# Reshaping a minibinder against a TetR/AcrR regulator

The binder covers a largely helical surface, with both nonpolar and charged side chains, on a TetR/AcrR family transcriptional regulator from Eubacteriales.

Target sequence: MARNKHPEETVEKILAVSAKLFMEKGYEHTTLQDIIDNLGGLTKGAIYHHFKGKEEILLAIADRMGEQTEAWMRTVRDDPGLTGAEKLQKMFRASLENSDQTDLFVLAPNMLKNPKLMSILLESMIGEVLPNYMEPVLREAVADGSIRTDYPEELGELLLLLSNVWLNPMIYPATPEKTRRRMELYDQMLRSMGLDLLDQELLNQWERFCRLSQERL

Starting minibinder, 71 residues in four helices: SVRRRIARVFEELFYFRRRGDREEAFEFAFRFVEELAKEYDDIDDEDDRRYIRRFIFRFFFFYPFFFSFFS

Computed backbone of the complex, before any changes:
Amino acid sequence: MARNKHPEETVEKILAVSAKLFMEKGYEHTTLQDIIDNLGGLTKGAIYHHFKGKEEILLAIADRMGEQTEAWMRTVRDDPGLTGAEKLQKMFRASLENSDQTDLFVLAPNMLKNPKLMSILLESMIGEVLPNYMEPVLREAVADGSIRTDYPEELGELLLLLSNVWLNPMIYPATPEKTRRRMELYDQMLRSMGLDLLDQELLNQWERFCRLSQERL
Amino acid sequence: SVRRRIARVFEELFYFRRRGDREEAFEFAFRFVEELAKEYDDIDDEDDRRYIRRFIFRFFFFYPFFFSFFS
């Protein structure tokens, strides 16, 4: 019997099938045997090699939430077929085109009333997003000529601050009309540096999100 | 543990997501995130603190993918 040549692939399959069953039947009503039966060709022993029961599977699903998103972000960051500017555009568009983003802006409370939450988010932006994603992509963008700036690191800091604080109605409240004006100014600033990150559809989406958020407040 | 607490939140999110109750799923998850933030400084284990930071960050910055796991 050959050893597992792709252990991550086997784990991912187990987690995907399990998550689907948890969604369809509910976690409490899904048994380990249900999962085994839906894995098509994996043995009971192969599953027990990775997980002792459905609680370990749930823990692994929870651990991987956001890791799939980060893995996708790394795939974009490392894509040799994209310029640095295209990588930035692709990352920004993904968050704005998902309907789940609407729920965040509509339902989230005012972050200014949650200073500890704000502090934790800023800590993560500075310590993780900036060095692992923004700085490498902006340095690449300068090197490949898709962005012209003498300040790639400072631009990354500024882009993160503006997009996540200034343009975020949960943190820096504004009317939908004011939000549109901020987005237009942001787009103008980016275009002056050769960055084409925003288009009319994204501007309309963001204004719509802020309008929905205000109607709930 | 923090890891286990977060895993049990997913149990509830599967329930809401299955029903199509996206608004309720988000409200539940956001309230949990607020509670974690209030507890953050009281948690001694640095691995747990880092896990909380990553979870909260992923919730707010990668939120569109937070629920896409089930699509």
């Amino acid at each position: 019997m050959a050893r597992n040549k792709h252990p991550e692939e086997t784990v991912e399959k187990i987690l995907a099938v399990s998550a689907k069953l948890f969604m369809e039947k509910g976690y409490e009503h899904t048994t380990l045997q249900d999962i085994i039966d839906n894995l098509g060709g994996l043995t009971k022993g192969a599953i027990y090699h990775h997980f002792k029961g459905k609680e370990e599977i749930l823990l692994a699903i929870a651990d991987r939430m956001g890791e799939q998103t980060e893995a996708w972000m790394r795939t974009v960051r490392d894509d040799p077929g994209l310029t640095g500017a295209e990588k930035l555009q692709k990352m920004f568009r993904a968050s704005l085109e998902n309907s789940d983003q609407t729920d965040l802006f509509v339902l989230a409370p005012n972050m200014l009333k949650n200073p500890k939450l704000m502090s934790i988010l800023l800590e993560s932006m500075i310590g993780e997003v900036l060095p692992n994603y923004m700085e490498p992509v902006l340095r690449e963008a300068v090197a490949d000529g898709s962005i012209r700036t003498d300040y790639p690191e400072e631009l990354g800091e500024l882009l993160l601050l503006l997009s996540n604080v200034w343009l975020n109605p949960m943190i820096y409240p504004a009317t939908p009309e004011k939000t549109r004006r901020r987005m237009e100014l942001y787009d103008q600033m980016l275009r002056s540096m050769g960055l084409d990150l925003l288009d009319q559809e994204l501007l309309n989406q963001w204004e719509r999100f802020c309008r929905l958020s205000q109607e709930r407040l | 543990s923090v890891r286990r607490r977060i895993a049990r939140v997913f149990e509830e999110l599967f329930y809401f997501r299955r029903r199509g109750d996206r608004e309720e799923a988000f409200e539940f998850a956001f309230r949990f995130v607020e509670e974690l933030a209030k507890e953050y400084d009281d948690i001694d284990d640095e691995d747990d603190r880092r896990y909380i930071r990553r979870f909260i960050f992923r919730f707010f910055f990668f939120y569109p993918f937070f629920f896409s796991f089930f699509s």

All structures and outcomes here are computed, and none was measured. Each candidate is compared with the reference, the best design so far, and its substitutions carry forward only if it becomes the new reference. Substitutions are always in the binder.

## 1. R58I

Binder Arg58, in helix 3, contacts target Met65 and Gly66 and forms a salt bridge with Glu70. What does isoleucine do here?

It is predicted to boost binding, and the candidate becomes the reference. Ile58 lies against target Met65, Gly66 and Thr69, where nonpolar packing apparently outweighs the lost bridge.

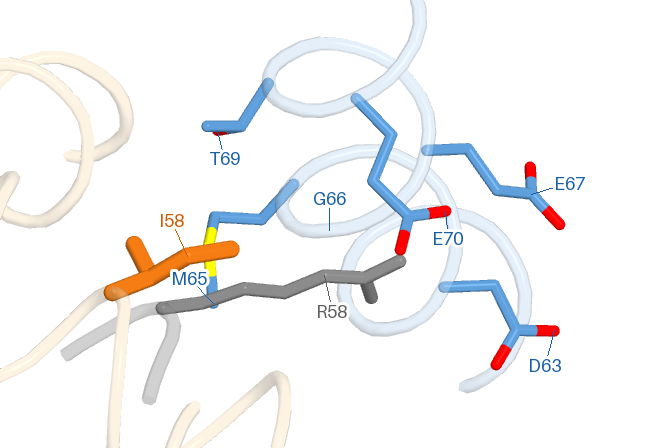
R58I, with the old side chain gray, the new one orange, and target residues including Met65, Thr69 and Glu70 blue. Dashes in these pictures mark polar contacts in a single prediction; the discussion ignores those that don't recur across predictions.

## 2. Y63P and P64D

In binder helix 4, Tyr63 rests on target Phe105, while Pro64 grazes target Ala94. How do proline and aspartate compare?

The modelled interface improves greatly, and both carry forward. Pro63 meets target Gln101 and Phe105, and Asp64 hydrogen-bonds to target Ser99. That bond may help, as may proline at the helix's start, but their effects cannot be separated.

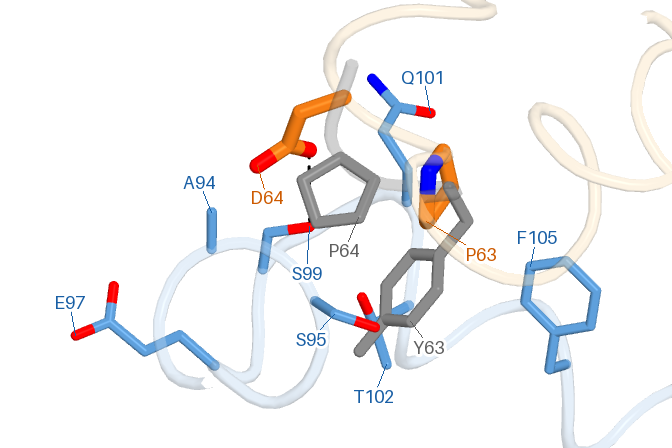
Y63P and P64D near target Ala94, Ser99, Gln101 and Phe105.

## 3. E11W

Binder Glu11, in helix 1, lies against target Tyr27. What follows from tryptophan?

Predicted affinity is far lower. Trp11 contacts target Leu58 instead and the binder shifts, suggesting that the bulky ring does not fit the original arrangement.

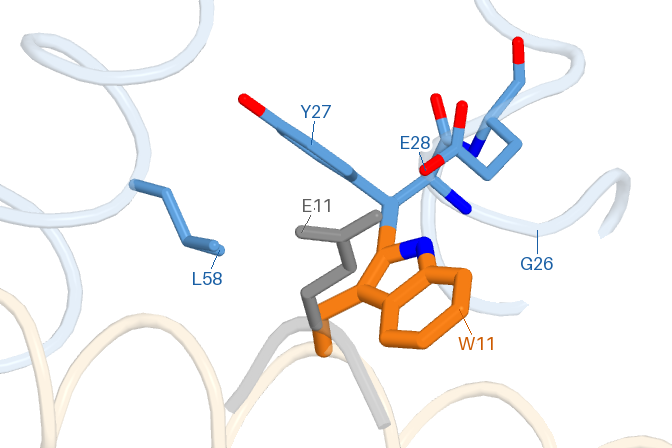
E11W with target Tyr27, Glu28 and Leu58.

## 4. F10W and R18A

In binder helix 1, Phe10 touches target Leu58, Ile61, Ala62 and Met65, and Arg18 hydrogen-bonds to the target backbone at Met23 and Glu24. What if one grows and the other shrinks?

The candidate ranks lower. Trp10 keeps only Ala62 and Met65, and Ala18 loses the hydrogen bonds. Either loss could be responsible.

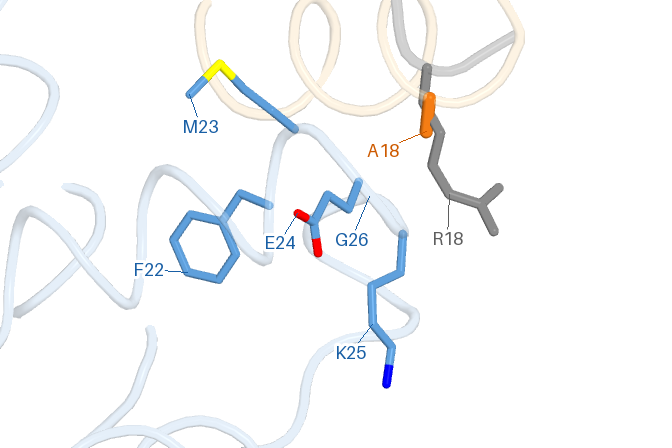
R18A beside target Met23, Glu24 and Lys25.

## 5. F26H and Y51K

Binder Phe26, in helix 2, covers target Leu104, Phe105, Leu107 and Ala108, while binder Tyr51, in helix 3, hydrogen-bonds to target Asp63. How do histidine and lysine fare?

They come out behind in the prediction. His26 retains only Leu104, and Lys51 finds no lasting partner. The polar ring may suit this greasy patch poorly, though losing Asp63 could also matter.

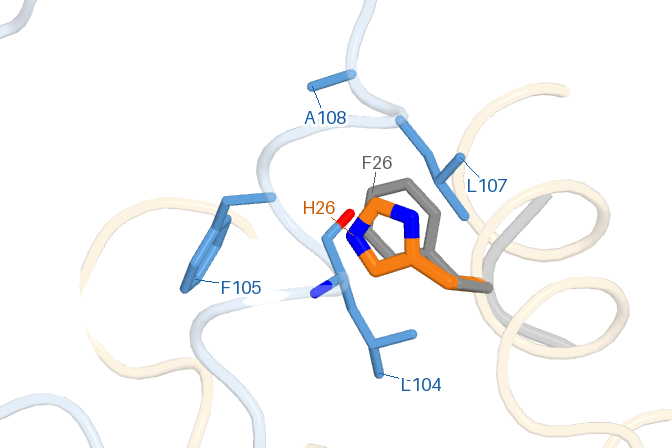
F26H with target Leu104, Phe105, Leu107 and Ala108.

## 6. F14Y, E27L and Y51R

Binder Phe14 sits among target Ala19, Phe22, Met23, Leu58 and Ile61. Binder Glu27 skims target Leu107, and binder Tyr51 bonds to target Asp63. What happens when all three change?

Predicted affinity is higher, making this the reference. Tyr14 keeps Phe22, Met23 and Leu58, Leu27 settles against Leu107, and Arg51 forms a salt bridge with Asp63. The nonpolar contact and charge pair are plausible contributors, though neither is tested alone.

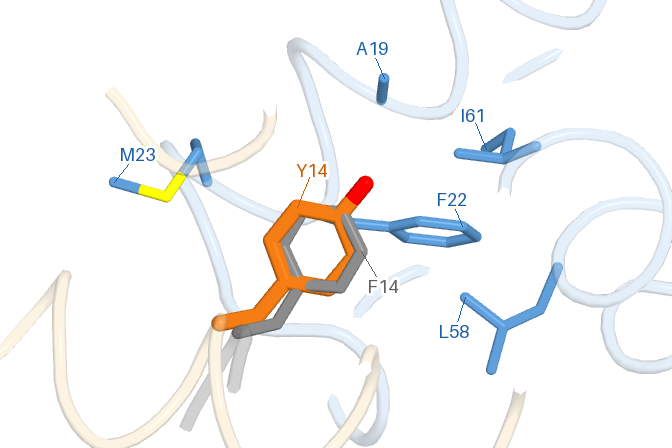
F14Y among target Phe22, Met23 and Leu58.

## 7. K38N

Binder Lys38, in helix 2, has no stable target contact. Does asparagine alter the prediction?

The ranking is essentially unchanged, so the reference stays. Asn38 only brushes target Asn114 and Lys116, consistent with a peripheral position.

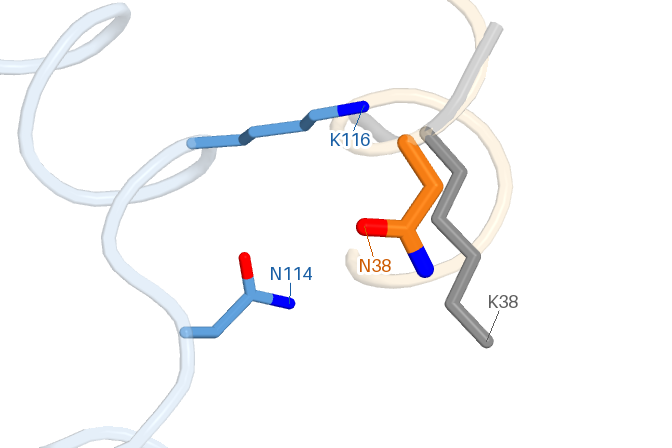
K38N near target Asn114 and Lys116.

## 8. E11R and R54E

Binder Glu11 touches target Tyr27 near Glu28, while binder Arg54 touches target Gly66 and pairs with Glu70. What comes of reversing both charges?

The candidate comes out ahead in the prediction and becomes the reference. Arg11 keeps Tyr27, and Glu54 keeps Gly66 but now sits near the like-charged Glu70. Relieving repulsion with Glu28 may outweigh that cost.

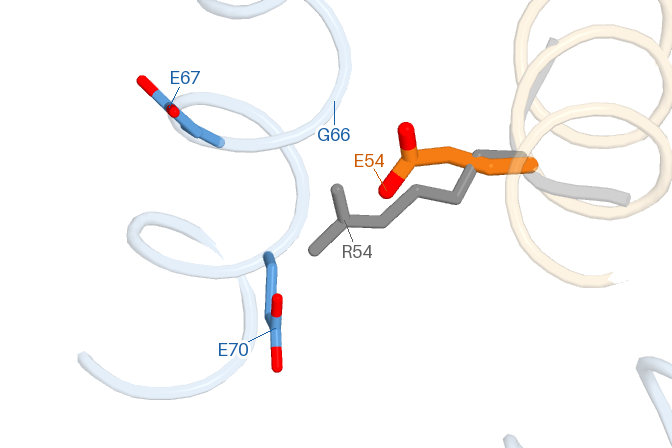
R54E with target Gly66, Glu67 and Glu70.

## 9. R3E and F10M

In binder helix 1, Arg3 touches target Leu59 and pairs with Asp63, and Phe10 covers target Ile61, Ala62 and Met65. Where do glutamate and methionine leave the design?

The modelled interface deteriorates sharply. Met10 keeps those neighbours and adds target Leu58, whereas Glu3 loses the salt bridge. An acid near Asp63 is a likely culprit, although losing the ring may contribute.

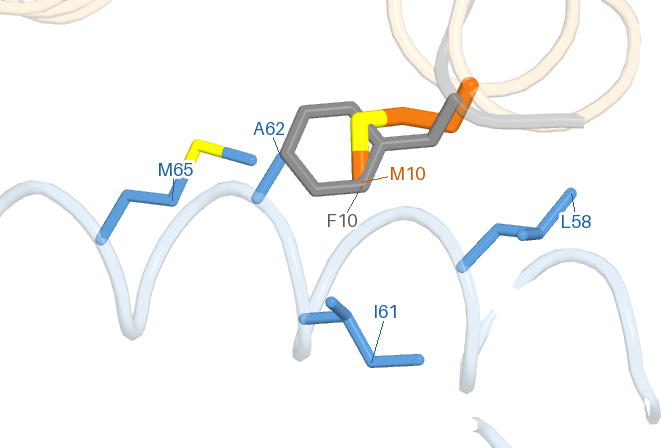
F10M against target Leu58, Ile61, Ala62 and Met65.

## 10. I58L

Binder Ile58 rests on target Met65 and Thr69. How does its isomer compare?

Leucine is predicted to diminish binding. It touches the same residues, so its contacts do not explain the difference.

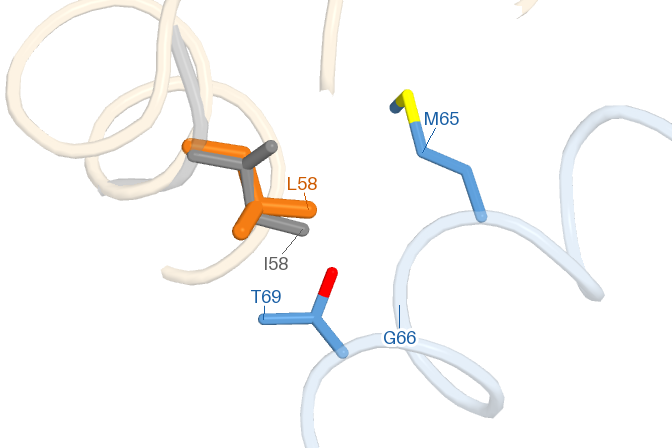
I58L beside target Met65, Gly66 and Thr69.

## 11. R3Y and R18S

Binder Arg3 pairs with target Asp63, and binder Arg18 bonds to the backbone of target Met23 and Glu24. What is the effect of neutral, polar replacements?

Predicted affinity is lower. Tyr3 hydrogen-bonds to Asp63, while Ser18 merely touches Met23. Arginine's charge or reach probably matters at one or both sites.

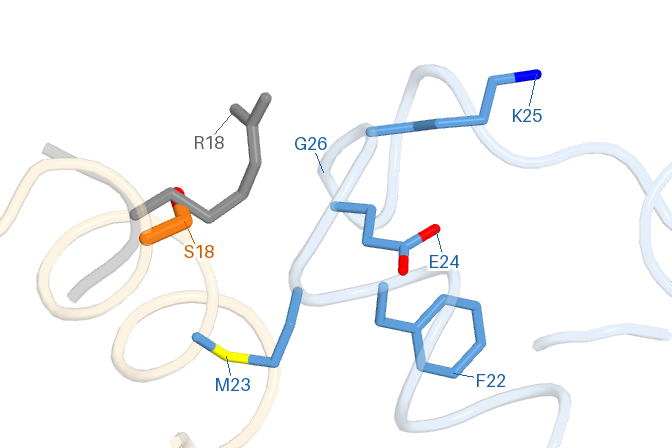
R18S near target Met23, Glu24 and Lys25.

## 12. Y14M

Binder Tyr14, in helix 1, contacts target Phe22, Met23 and Leu58. What does methionine do in its place?

This candidate ranks lower. Met14 loses Leu58, suggesting that an aromatic ring fills the site better than a flexible chain.

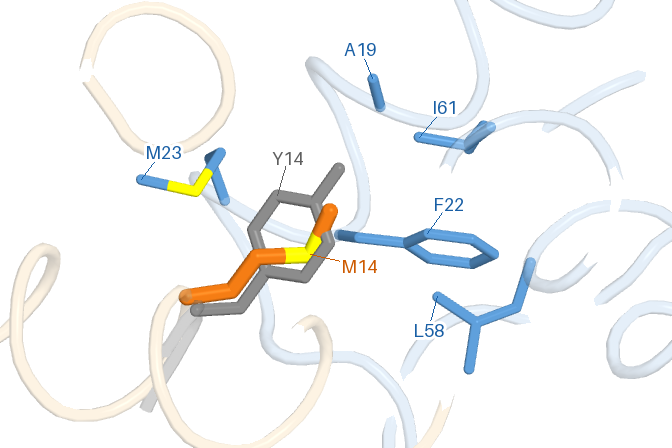
Y14M with target Phe22, Met23 and Leu58.

## 13. F10V and F30I

Binder Phe10 covers target Ile61, Ala62 and Met65, and binder Phe30 lies on the target loop at Ala108 and Pro109. How do smaller, branched side chains perform?

The modelled interface deteriorates. Val10 touches only target Leu58 and Ala62, and Ile30 scarcely reaches the loop. Either may leave space unfilled.

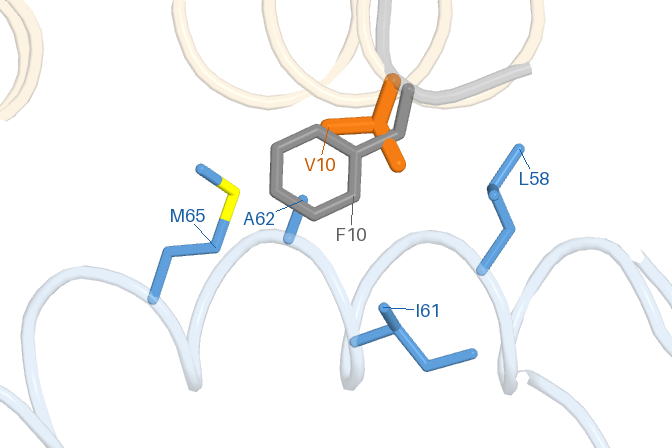
F10V near target Leu58, Ile61, Ala62 and Met65.

## 14. R17K and R22D

Binder Arg17 leans on target Met23, while binder Arg22 grazes target Gln101 and Leu104. What do lysine and aspartate bring?

Predicted affinity holds about level, and neither is kept. Lys17 preserves the Met23 contact and Asp22 remains marginal, which may explain the tolerance.

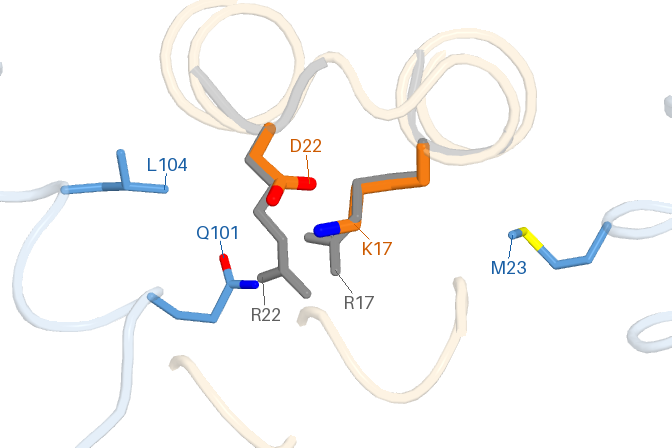
R17K and R22D with target Met23, Gln101 and Leu104.

## 15. F66A

Binder Phe66, in helix 4, contacts only target Met65. What happens when its ring is removed?

The candidate comes out far behind in the prediction. Ala66 hardly reaches Met65. That loss alone seems small for such a drop, so the ring may also support the binder's own fold.

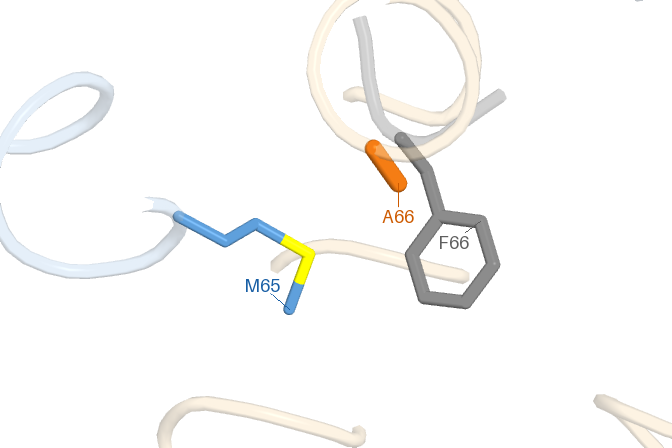
F66A beside target Met65.

## 16. R22I, E34R and F69W

In binder helix 2, Arg22 skims target Gln101 and Leu104, and Glu34 skims target Pro109 and Asn114. Binder Phe69 lies on target Ile61, Arg64 and Met65. How does this combination fare?

It is predicted to diminish binding. Yet Ile22 packs against Leu104, Arg34 hydrogen-bonds to Asn114, and Trp69 adds target Gln68. Binder Phe61 loses target Met125, but the contacts offer no clear explanation.

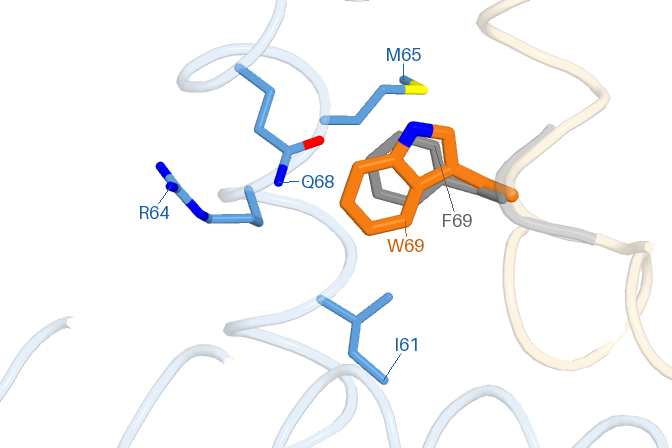
F69W with target Ile61, Arg64, Met65 and Gln68.

## 17. R4E

Binder Arg4, in helix 1, forms a salt bridge with target Glu55. What does charge reversal do here?

The prediction stays about the same, and Arg4 is retained. Glu4 loses the bridge and only brushes target Leu59, so that pairing appears dispensable.

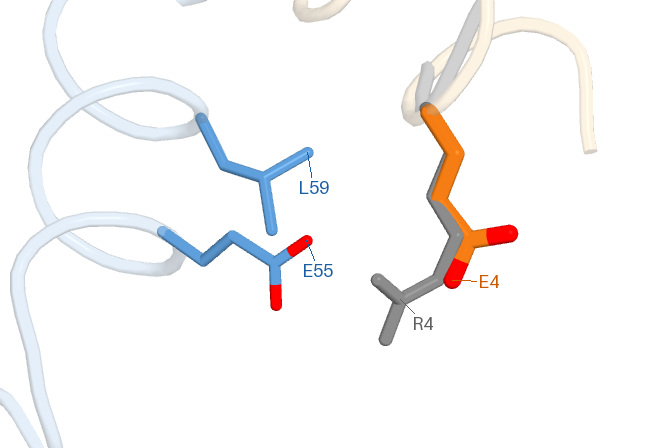
R4E near target Glu55 and Leu59.

## 18. R3M and D64L

Binder Arg3 pairs with target Asp63, and binder Asp64 hydrogen-bonds to target Ser99. What if both become nonpolar?

The candidate ranks far lower. Met3 touches target Ala62 and Asp63, and Leu64 meets target Ala94. This packing probably cannot replace the lost polar interactions, though each substitution's share is unknown.

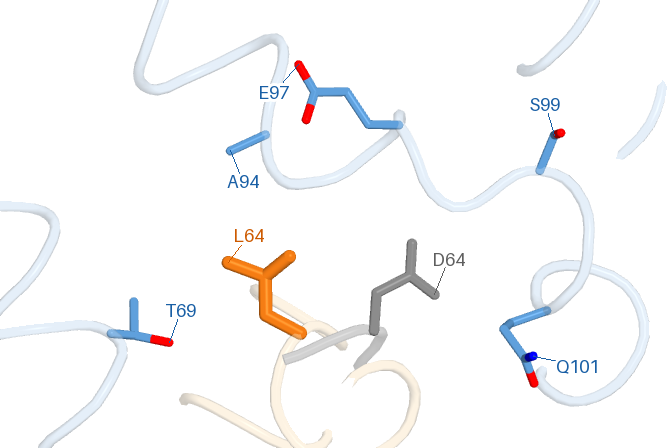
D64L with target Ala94, Ser99 and Gln101.

## The final design and what the target wants

The best design overall is candidate 8, which ranks far higher than the start and carries E11R, F14Y, E27L, Y51R, R54E, R58I, Y63P and P64D.

Final sequence: SVRRRIARVFRELYYFRRRGDREEAFLFAFRFVEELAKEYDDIDDEDDRRRIREFIFIFFFFPDFFFSFFS

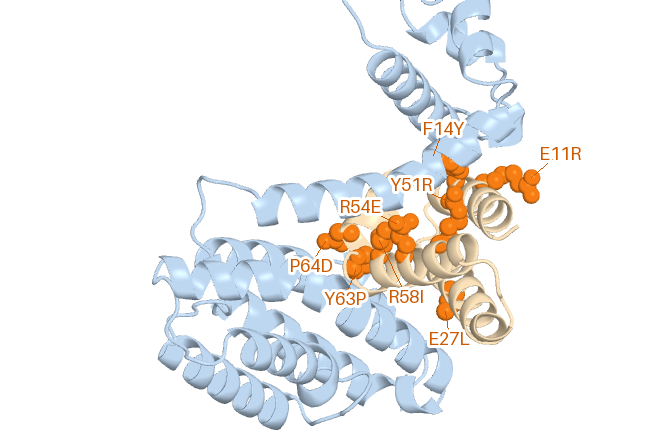
The final complex, with the target pale blue, the binder pale orange and the substituted side chains as orange spheres.

The predictions favor broad nonpolar coverage. Binder positions 10, 14 and 66 suit aromatic rings, covering target Phe22, Met23 and the helix face from Leu58 to Met65, while binder position 58 prefers isoleucine. Binder Phe26, Leu27 and Phe30 cover the target patch from Leu104 to Pro109. Binder Ile56, Phe57, Phe60 and Phe61, never varied, pack around target Leu117, Leu121 and Met125.

Among polar contacts, the favored designs have binder Arg3 and Arg51 at target Asp63, binder Arg18 at the backbone of target Met23 and Glu24, and binder Asp64, following Pro63, at target Ser99. They also place binder Arg11 against target Tyr27. These preferences all come from combined substitutions and are individually less certain.

The predictions argue against tryptophan at binder position 11, leucine at 58, removing the rings at 14 or 66, and giving up the polar anchors at 3, 18 and 64. Binder positions 4, 17, 22 and 38 appear more forgiving.